Binder replacements on a helical face of an Aeromicrobium DUF222 domain-containing protein

The binder covers a largely helical surface of a DUF222 domain-containing protein from Aeromicrobium, where nonpolar side chains lie among arginines and acidic residues. All structures and binding outcomes described here come from computation, and none has been measured.

Target sequence: MDEVDERRARNTVRWSSMLVDNLLQLEPGDPDAVHVARDLVSARHEVDELQAAHPSAPWAPTAVGLLSTAAGRAEAILRSRHGLTDADLDRLGLLPLVDAGVPAAGNEA

Starting binder, a 64-residue miniprotein: SYDNLSEEDKKTLESLEKDIASLVEKVEAIIAGGDDDEDDKDILELYLEFIPVLLAERAEFLSQ

Predicted complex (target, then binder):
């Protein structure tokens, strides 16, 4: 059980790195950018669920931190490359990518 | 180039560079602590997965 969920967390982290890369490669204004961003919201939710299920697992804080980093990078790319505003992020269901002032997990920790 | 970036883009680039530096620091800490732990190897792979993506983001900012 723990080994299966550890693999799910690692696969989700790898998926999130691909999602960020996809946002970088999509042409500005490509409607697929929103679909990619929604997948990243799902990836973040998945890792949060895995951490809740395994609060003592050594891989869980790293997975959560990397997804927080991925979310921050995705938000920045959505704003700078794809022109999304705060209102767009809210309307499109992408607010879960926006941390309330918490930097990416790698920033200080 | 950096001097051609808007103030918003400069802030984004600075945040990106801080994230890159933090990931590199975590990688360096795992390497310095040794690689005889299976969990450390798996964690190292996760960090190494993200660094190239962030470097690509940086390259896009600088190339406009």
């Amino acid at each position: 059980m723990d080994e299966v969920d550890e693999r799910r967390a690692r696969n989700t982290v790898r998926w999130s790195s691909m999602l960020v890369d996809n946002l970088l490669q999509l042409e500005p204004g490509d409607p697929d950018a929103v679909h990619v961003a929604r997948d990243l919201v799902s990836a973040r939710h998945e890792v949060d669920e895995l951490q809740a299920a395994h609060p003592s697992a050594p891989w869980a804080p790293t997975a959560v931190g990397l997804l927080s980093t991925a979310a921050g990078r995705a938000e920045a790319i959505l704003r700078s490359r794809h022109g999304l505003t705060d209102a767009d992020l809210d309307r499109l269901g992408l607010l879960p990518l926006v941390d309330a002032g918490v930097p990416a997990a790698g920033n200080e920790a | 180039s950096y001097d051609n970036l808007s103030e918003e883009d400069k802030k984004t680039l600075e945040s990106l560079e801080k994230d890159i530096a933090s990931l590199v620091e975590k990688v360096e800490a795992i390497i310095a602590g040794g690689d005889d732990d299976e969990d450390d190897k798996d964690i190292l792979e996760l960090y190494l997965e993200f660094i190239p993506v962030l470097l690509a983001e940086r390259a896009e900012f600088l190339s406009q």

The binder's second helix supplies most of the interface, laying L46, Y47, F50 and V53 across target residues that include V13, V20, T62 and L66. S15, L16 and D19 of its first helix meet the target's R73. Each design alters the current lead, initially the starting binder, and is judged against it.

The design S22->G/I43->D/E60->Q is predicted to be damaging, and no reliable binding pose emerges. Q60 cannot keep the salt bridge that E60 makes with the target's R81, D43 puts a charge near the target's P58 and T62, and glycine may loosen the first helix. Their separate effects are unresolved.

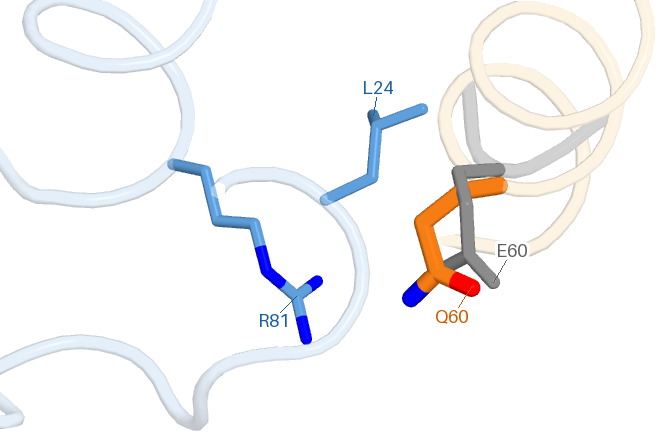
E60->Q overlaid on the earlier pose near target L24 and R81, with the old side chain gray, the new one orange and target residues blue. Dashes in these pictures mark polar contacts in a single prediction; only those that persist from model to model count as bonds in the text.

E8->Q/D40->A/D42->E is predicted to be advantageous and becomes the current lead. Q8 hydrogen-bonds to the backbone of the target's R79, where E8 had no stable partner. E42, like the aspartate before it, pairs with the target's R10 while lying near the like-charged E6, and position 40 stays out of contact. The new hydrogen bond may help, although no replacement is tested alone.

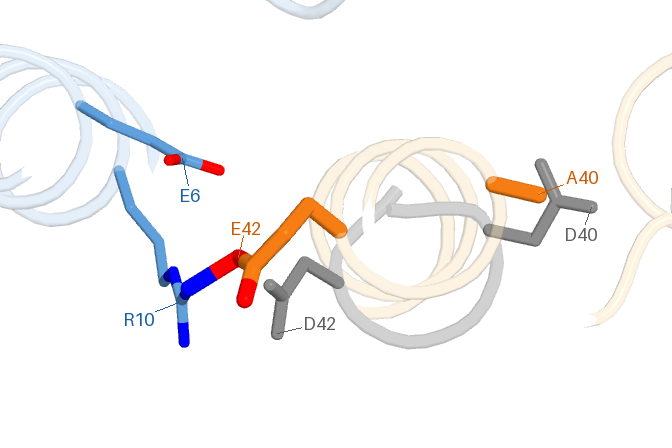
D42->E and D40->A with target E6 and R10.

For L54->V/E60->R, the predicted effect is advantageous, and both replacements are carried forward. Position 54 still rests on the target's R73 and position 60 on its L24. Elsewhere, binder L46 gains the target's W59 and A63 and binder E49 reaches R10, while E42 loses its salt bridge and F50 leaves the target's S16. The second helix appears to settle slightly differently.

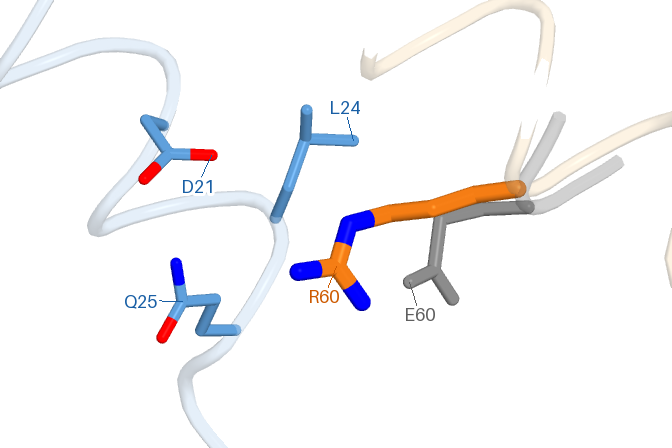
E60->R beside target D21, L24 and Q25.

D39->E/V54->F/R60->E is predicted to be severely damaging. Positions 39 and 60 keep their target partners, P58 and L24, and F54 touches T69 as well as R73. However, the recently gained contacts of binder L46 and E49 disappear. The bulky ring may displace the helix, though the charge reversal at 60 could also contribute.

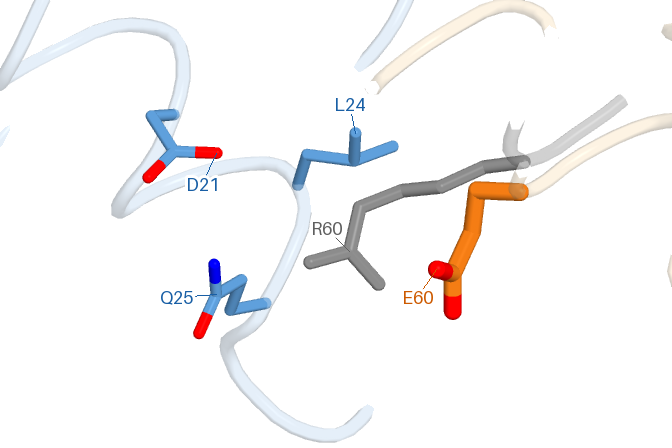
R60->E beside target D21, L24 and Q25.

With S15->G/L16->Y/E45->K, the prediction is strongly damaging, and the binder has no dependable placement. In the current lead, S15 hydrogen-bonds to the target's R73, L16 lies against that arginine, and E45 forms a salt bridge with the target's R10. Glycine cannot make the side-chain bond, tyrosine needs more room, and lysine would be expected to repel R10.

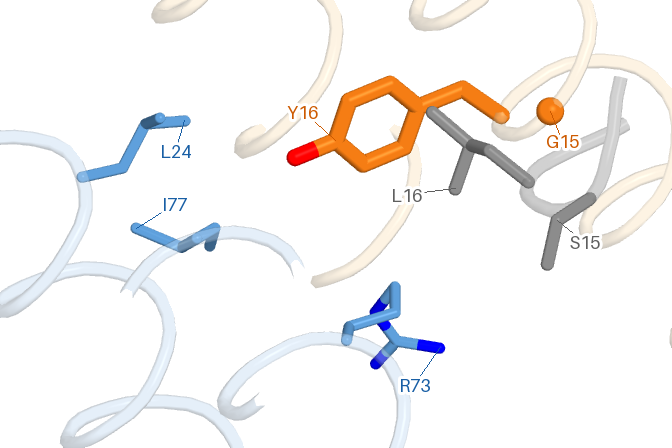
L16->Y and S15->G with target L24, R73 and I77.

Restoring leucine through V54->L is predicted to be highly damaging. Either side chain touches the target's R73, but binder V53 now loses the target's V20, and new contacts from Q8, L23 and R60 do not compensate. This isolated replacement suggests that the smaller valine lets the neighboring helix surface fit better.

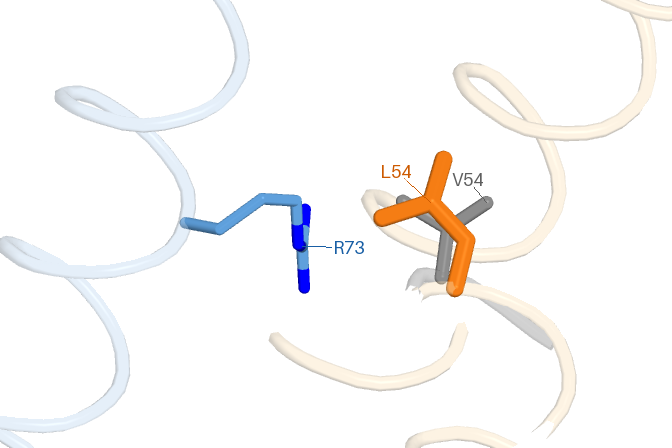
V54->L against target R73.

L23->V/L46->M is predicted to be damaging. V23 gives up a marginal contact with the target's L66, while M46 reaches the target's A9 and V13 but leaves W59. Binder E42 recovers its salt bridge to the target's R10, yet E49 loses R10 and F50 loses T69. Flexible methionine may fill this site less snugly than branched leucine.

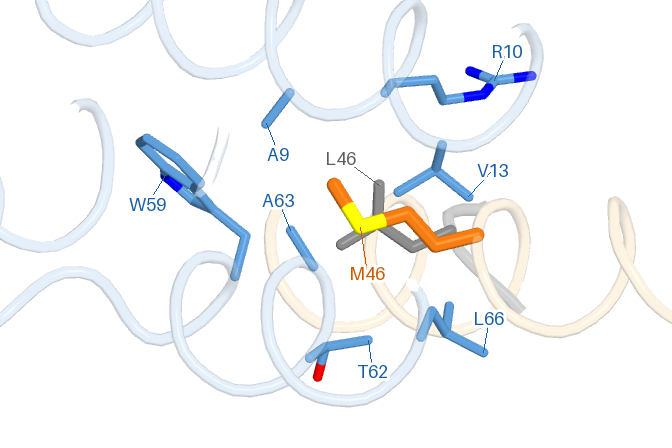
L46->M among target A9, R10, V13, W59, T62, A63 and L66.

The pair L23->V/E57->D is also predicted to be damaging, this time severely, leaving the pose uncertain. E57 normally lies along the target's L24 and forms a salt bridge with R73. Aspartate keeps the charge but may be too short for both roles. Because V23 also gave a pose in the preceding design, suspicion falls mainly on D57.

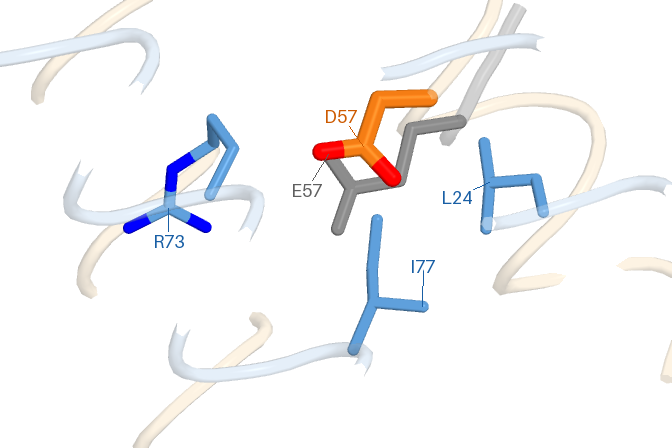
E57->D with target L24, R73 and I77.

A strongly damaging outcome is predicted for L16->D/E42->Y/L46->F, which yields no convincing complex. Aspartate removes the nonpolar surface that L16 offers the target's R73. Rings replace E42, beside the target's E6, and L46, which nests among R10, V13, W59, T62 and A63. Crowding is plausible, but no single cause can be assigned.

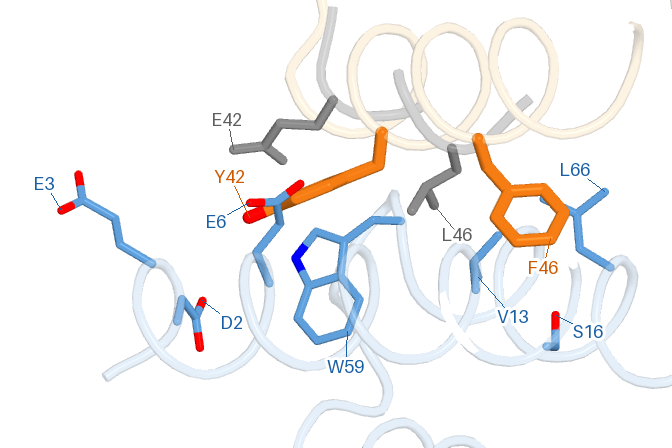
L46->F and E42->Y overlaid on the earlier pose, near target E6, V13, W59 and L66.

L16->F alone is predicted to be very damaging. The ring contacts the target's L24 instead of R73. Binder S15 loses its hydrogen bond to R73, and V53 and R60 lose the target's V20 and L24, respectively. Phenylalanine seems too large to preserve the arrangement around the arginine.

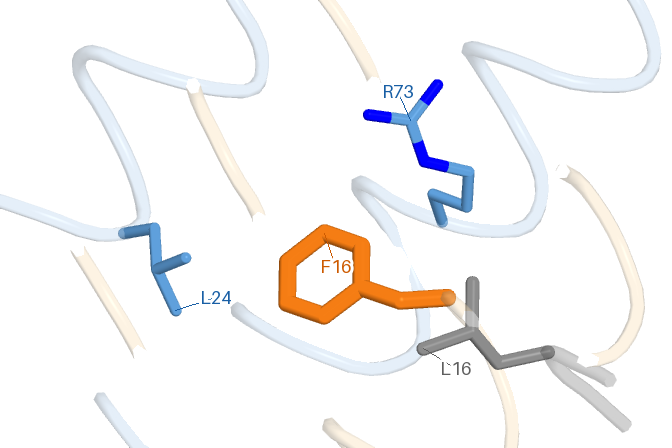
L16->F with target L24 and R73.

Introducing E49->W is predicted to be severely damaging. Glutamate lies against the target's R10 and R14 and forms a salt bridge with R14, whereas tryptophan merely touches R14. A larger surface apparently cannot substitute for a negative charge beside these arginines.

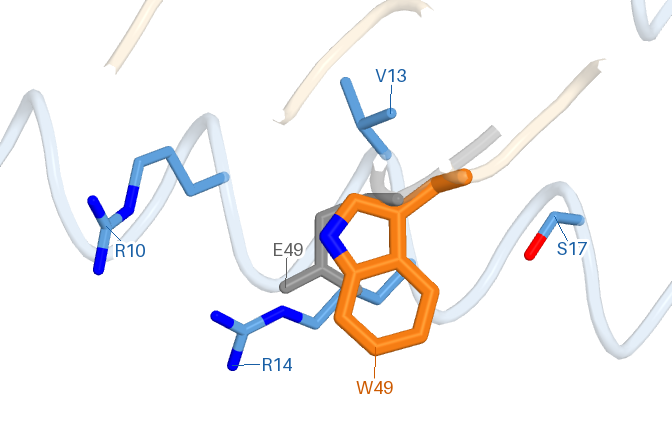
E49->W near target R10, V13, R14 and S17.

For Y47->L/E57->Y, the prediction is again heavily damaging, with no trustworthy pose. Leucine shrinks the side chain that covers the target's T62 and L66, and tyrosine at 57 cannot form the salt bridge to the target's R73. Either loss could matter.

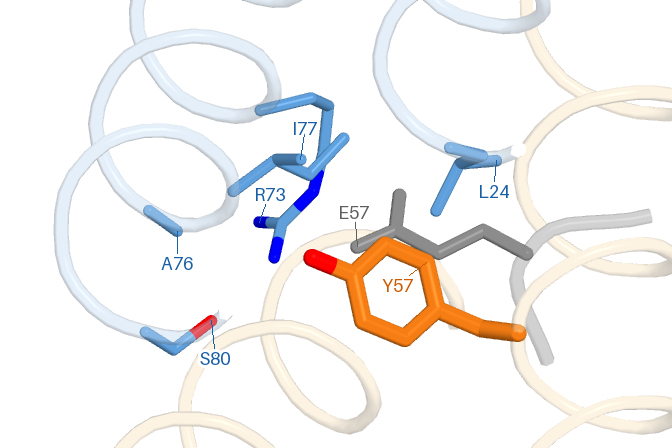
E57->Y overlaid on the earlier pose, with target L24, R73, A76, I77 and S80.

I43->F/L46->M/A56->T is predicted to be damaging. F43 leaves the target's P58 and takes over much of the L46 site, touching R10, V13, T62 and A63, while M46 shifts to V13 and R14. T56 reaches the target's L24, and binder E45 switches its salt bridge from R10 to R14. The helix seems to slide into a less favorable position.

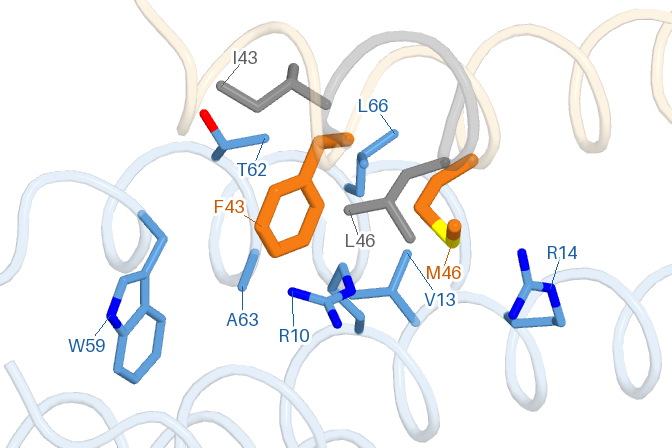
L46->M and I43->F with the old binder overlaid on the new pose, near target R10, V13, R14, W59, T62 and A63.

The replacement F50->R is predicted to be severely damaging, and the binder finds no well-defined position. F50 sits centrally against the target's S17, L66, T69 and A70. Arginine would probably bury a positive charge in this uncharged pocket, close to the target's R73.

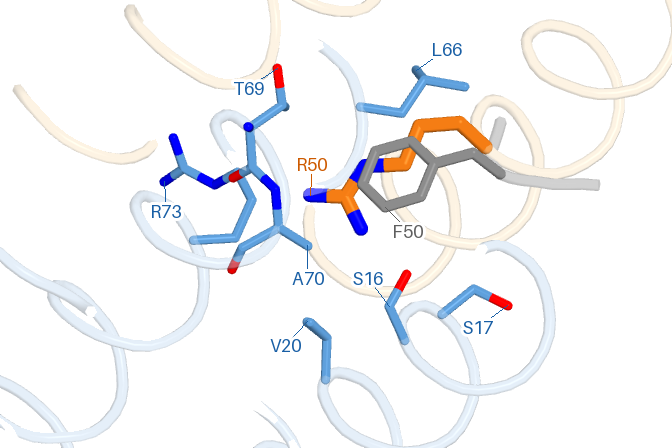
F50->R overlaid on the earlier pose, among target S16, S17, V20, L66, T69, A70 and R73.

F50->Y, which adds only a hydroxyl, is likewise predicted to be strongly damaging. Tyrosine hydrogen-bonds to the target's S16 but leaves T69, and binder L46, E49 and V53 lose the target's A63, R10 and D21, respectively. Accommodating the polar group appears to cost more in packing than the bond returns.

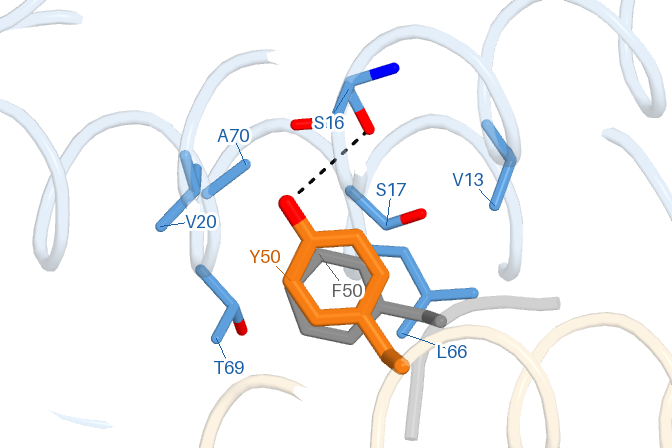
F50->Y among target V13, S16, S17, V20, L66, T69 and A70.

T12->V is predicted to be advantageous and joins the current lead. Threonine only grazes the target's R73 and A76, whereas valine packs against A76, and binder Q8 gains contact with the target's S80. Exchanging a hydroxyl for a methyl preserves the shape and probably suits the nonpolar alanine better.

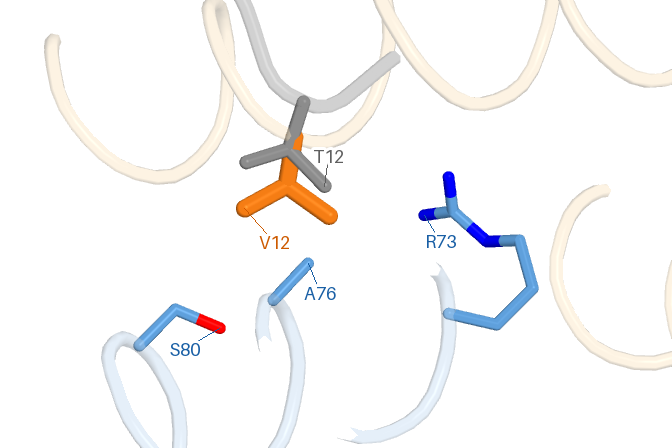
T12->V with target R73, A76 and S80.

Repeated with V12 present, V54->L is predicted to be damaging, though by a smaller margin than before. Position 54 stays on the target's R73, and binder F50 adds the target's V13. These contacts do not explain the decline.

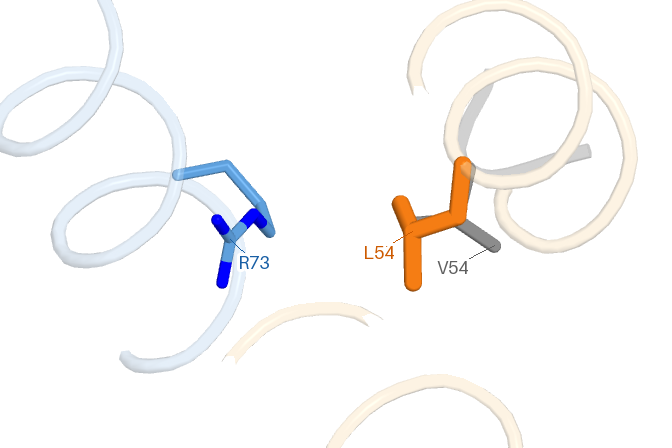
V54->L beside target R73.

K18->A/I43->D is predicted to be tolerated, with essentially no change, and the current lead is retained. Position 18 has no steady target partner in either form. D43 gives up the target's P58 but forms a salt bridge with R10 and a hydrogen bond with T62. Binder D39 also pairs with R10 while approaching the like-charged E6, and Q8 loses the target's S80. Gains and losses may cancel, suggesting that D43 alone does not account for the first design's outcome.

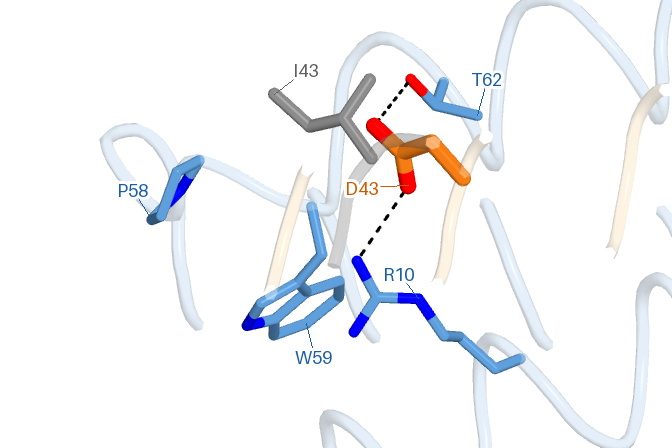
I43->D with target R10, P58, W59 and T62.

On its own, L46->M is predicted to be highly damaging. Methionine keeps the target's R10, T62 and A63 but loses W59, and binder E49 loses R10. Both losses occur in every design containing M46, which supports a need for the shape of leucine here.

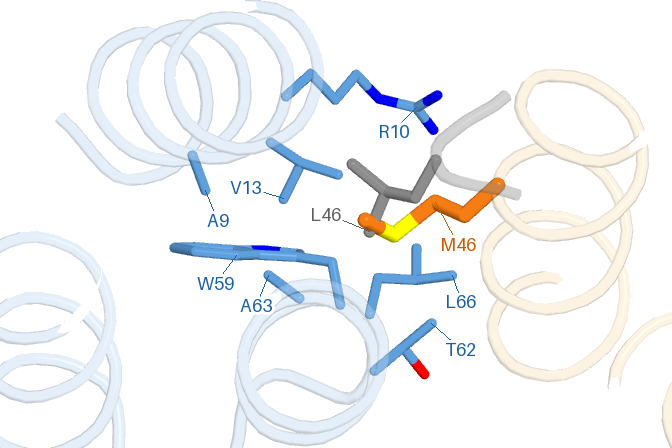
L46->M with target A9, R10, V13, W59, T62, A63 and L66.

The best design overall carries E8->Q/T12->V/D40->A/D42->E/L54->V/E60->R. It has a confidently modelled interface and is predicted to bind far better than the starting binder.

Its sequence: SYDNLSEQDKKVLESLEKDIASLVEKVEAIIAGGDDDEDAKEILELYLEFIPVVLAERARFLSQ

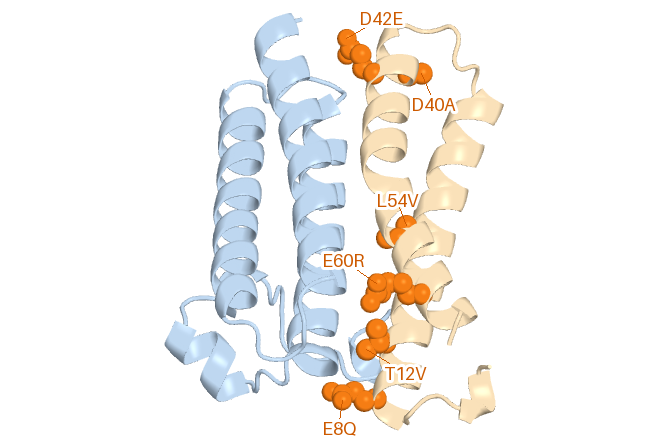
The final complex, with the target pale blue, the binder pale orange and side chains that differ from the start as orange spheres.

The predictions favor a closely fitted nonpolar center: binder L46 against the target's W59, T62 and A63, and F50 against its L66, T69 and A70, with Y47 and V53 retained alongside. Around the target's R73, they favor leucine at binder position 16 and compact valine at 54, with valine at 12 covering the neighboring A76. The serine hydrogen bond from 15 and the salt bridges from D19 and E57 complete that site, although these residues are not tested singly. Acidic binder residues suit the target's R10 and R14, most clearly glutamate at 49, and position 43 accepts isoleucine or aspartate. Q8, A40, E42 and R60 are supported only in combination. The replacements to avoid, on these predictions, are rings at 16 or 49, methionine at 46, polar or charged groups at 50, and anything larger than valine at 54, even when they bring new contacts.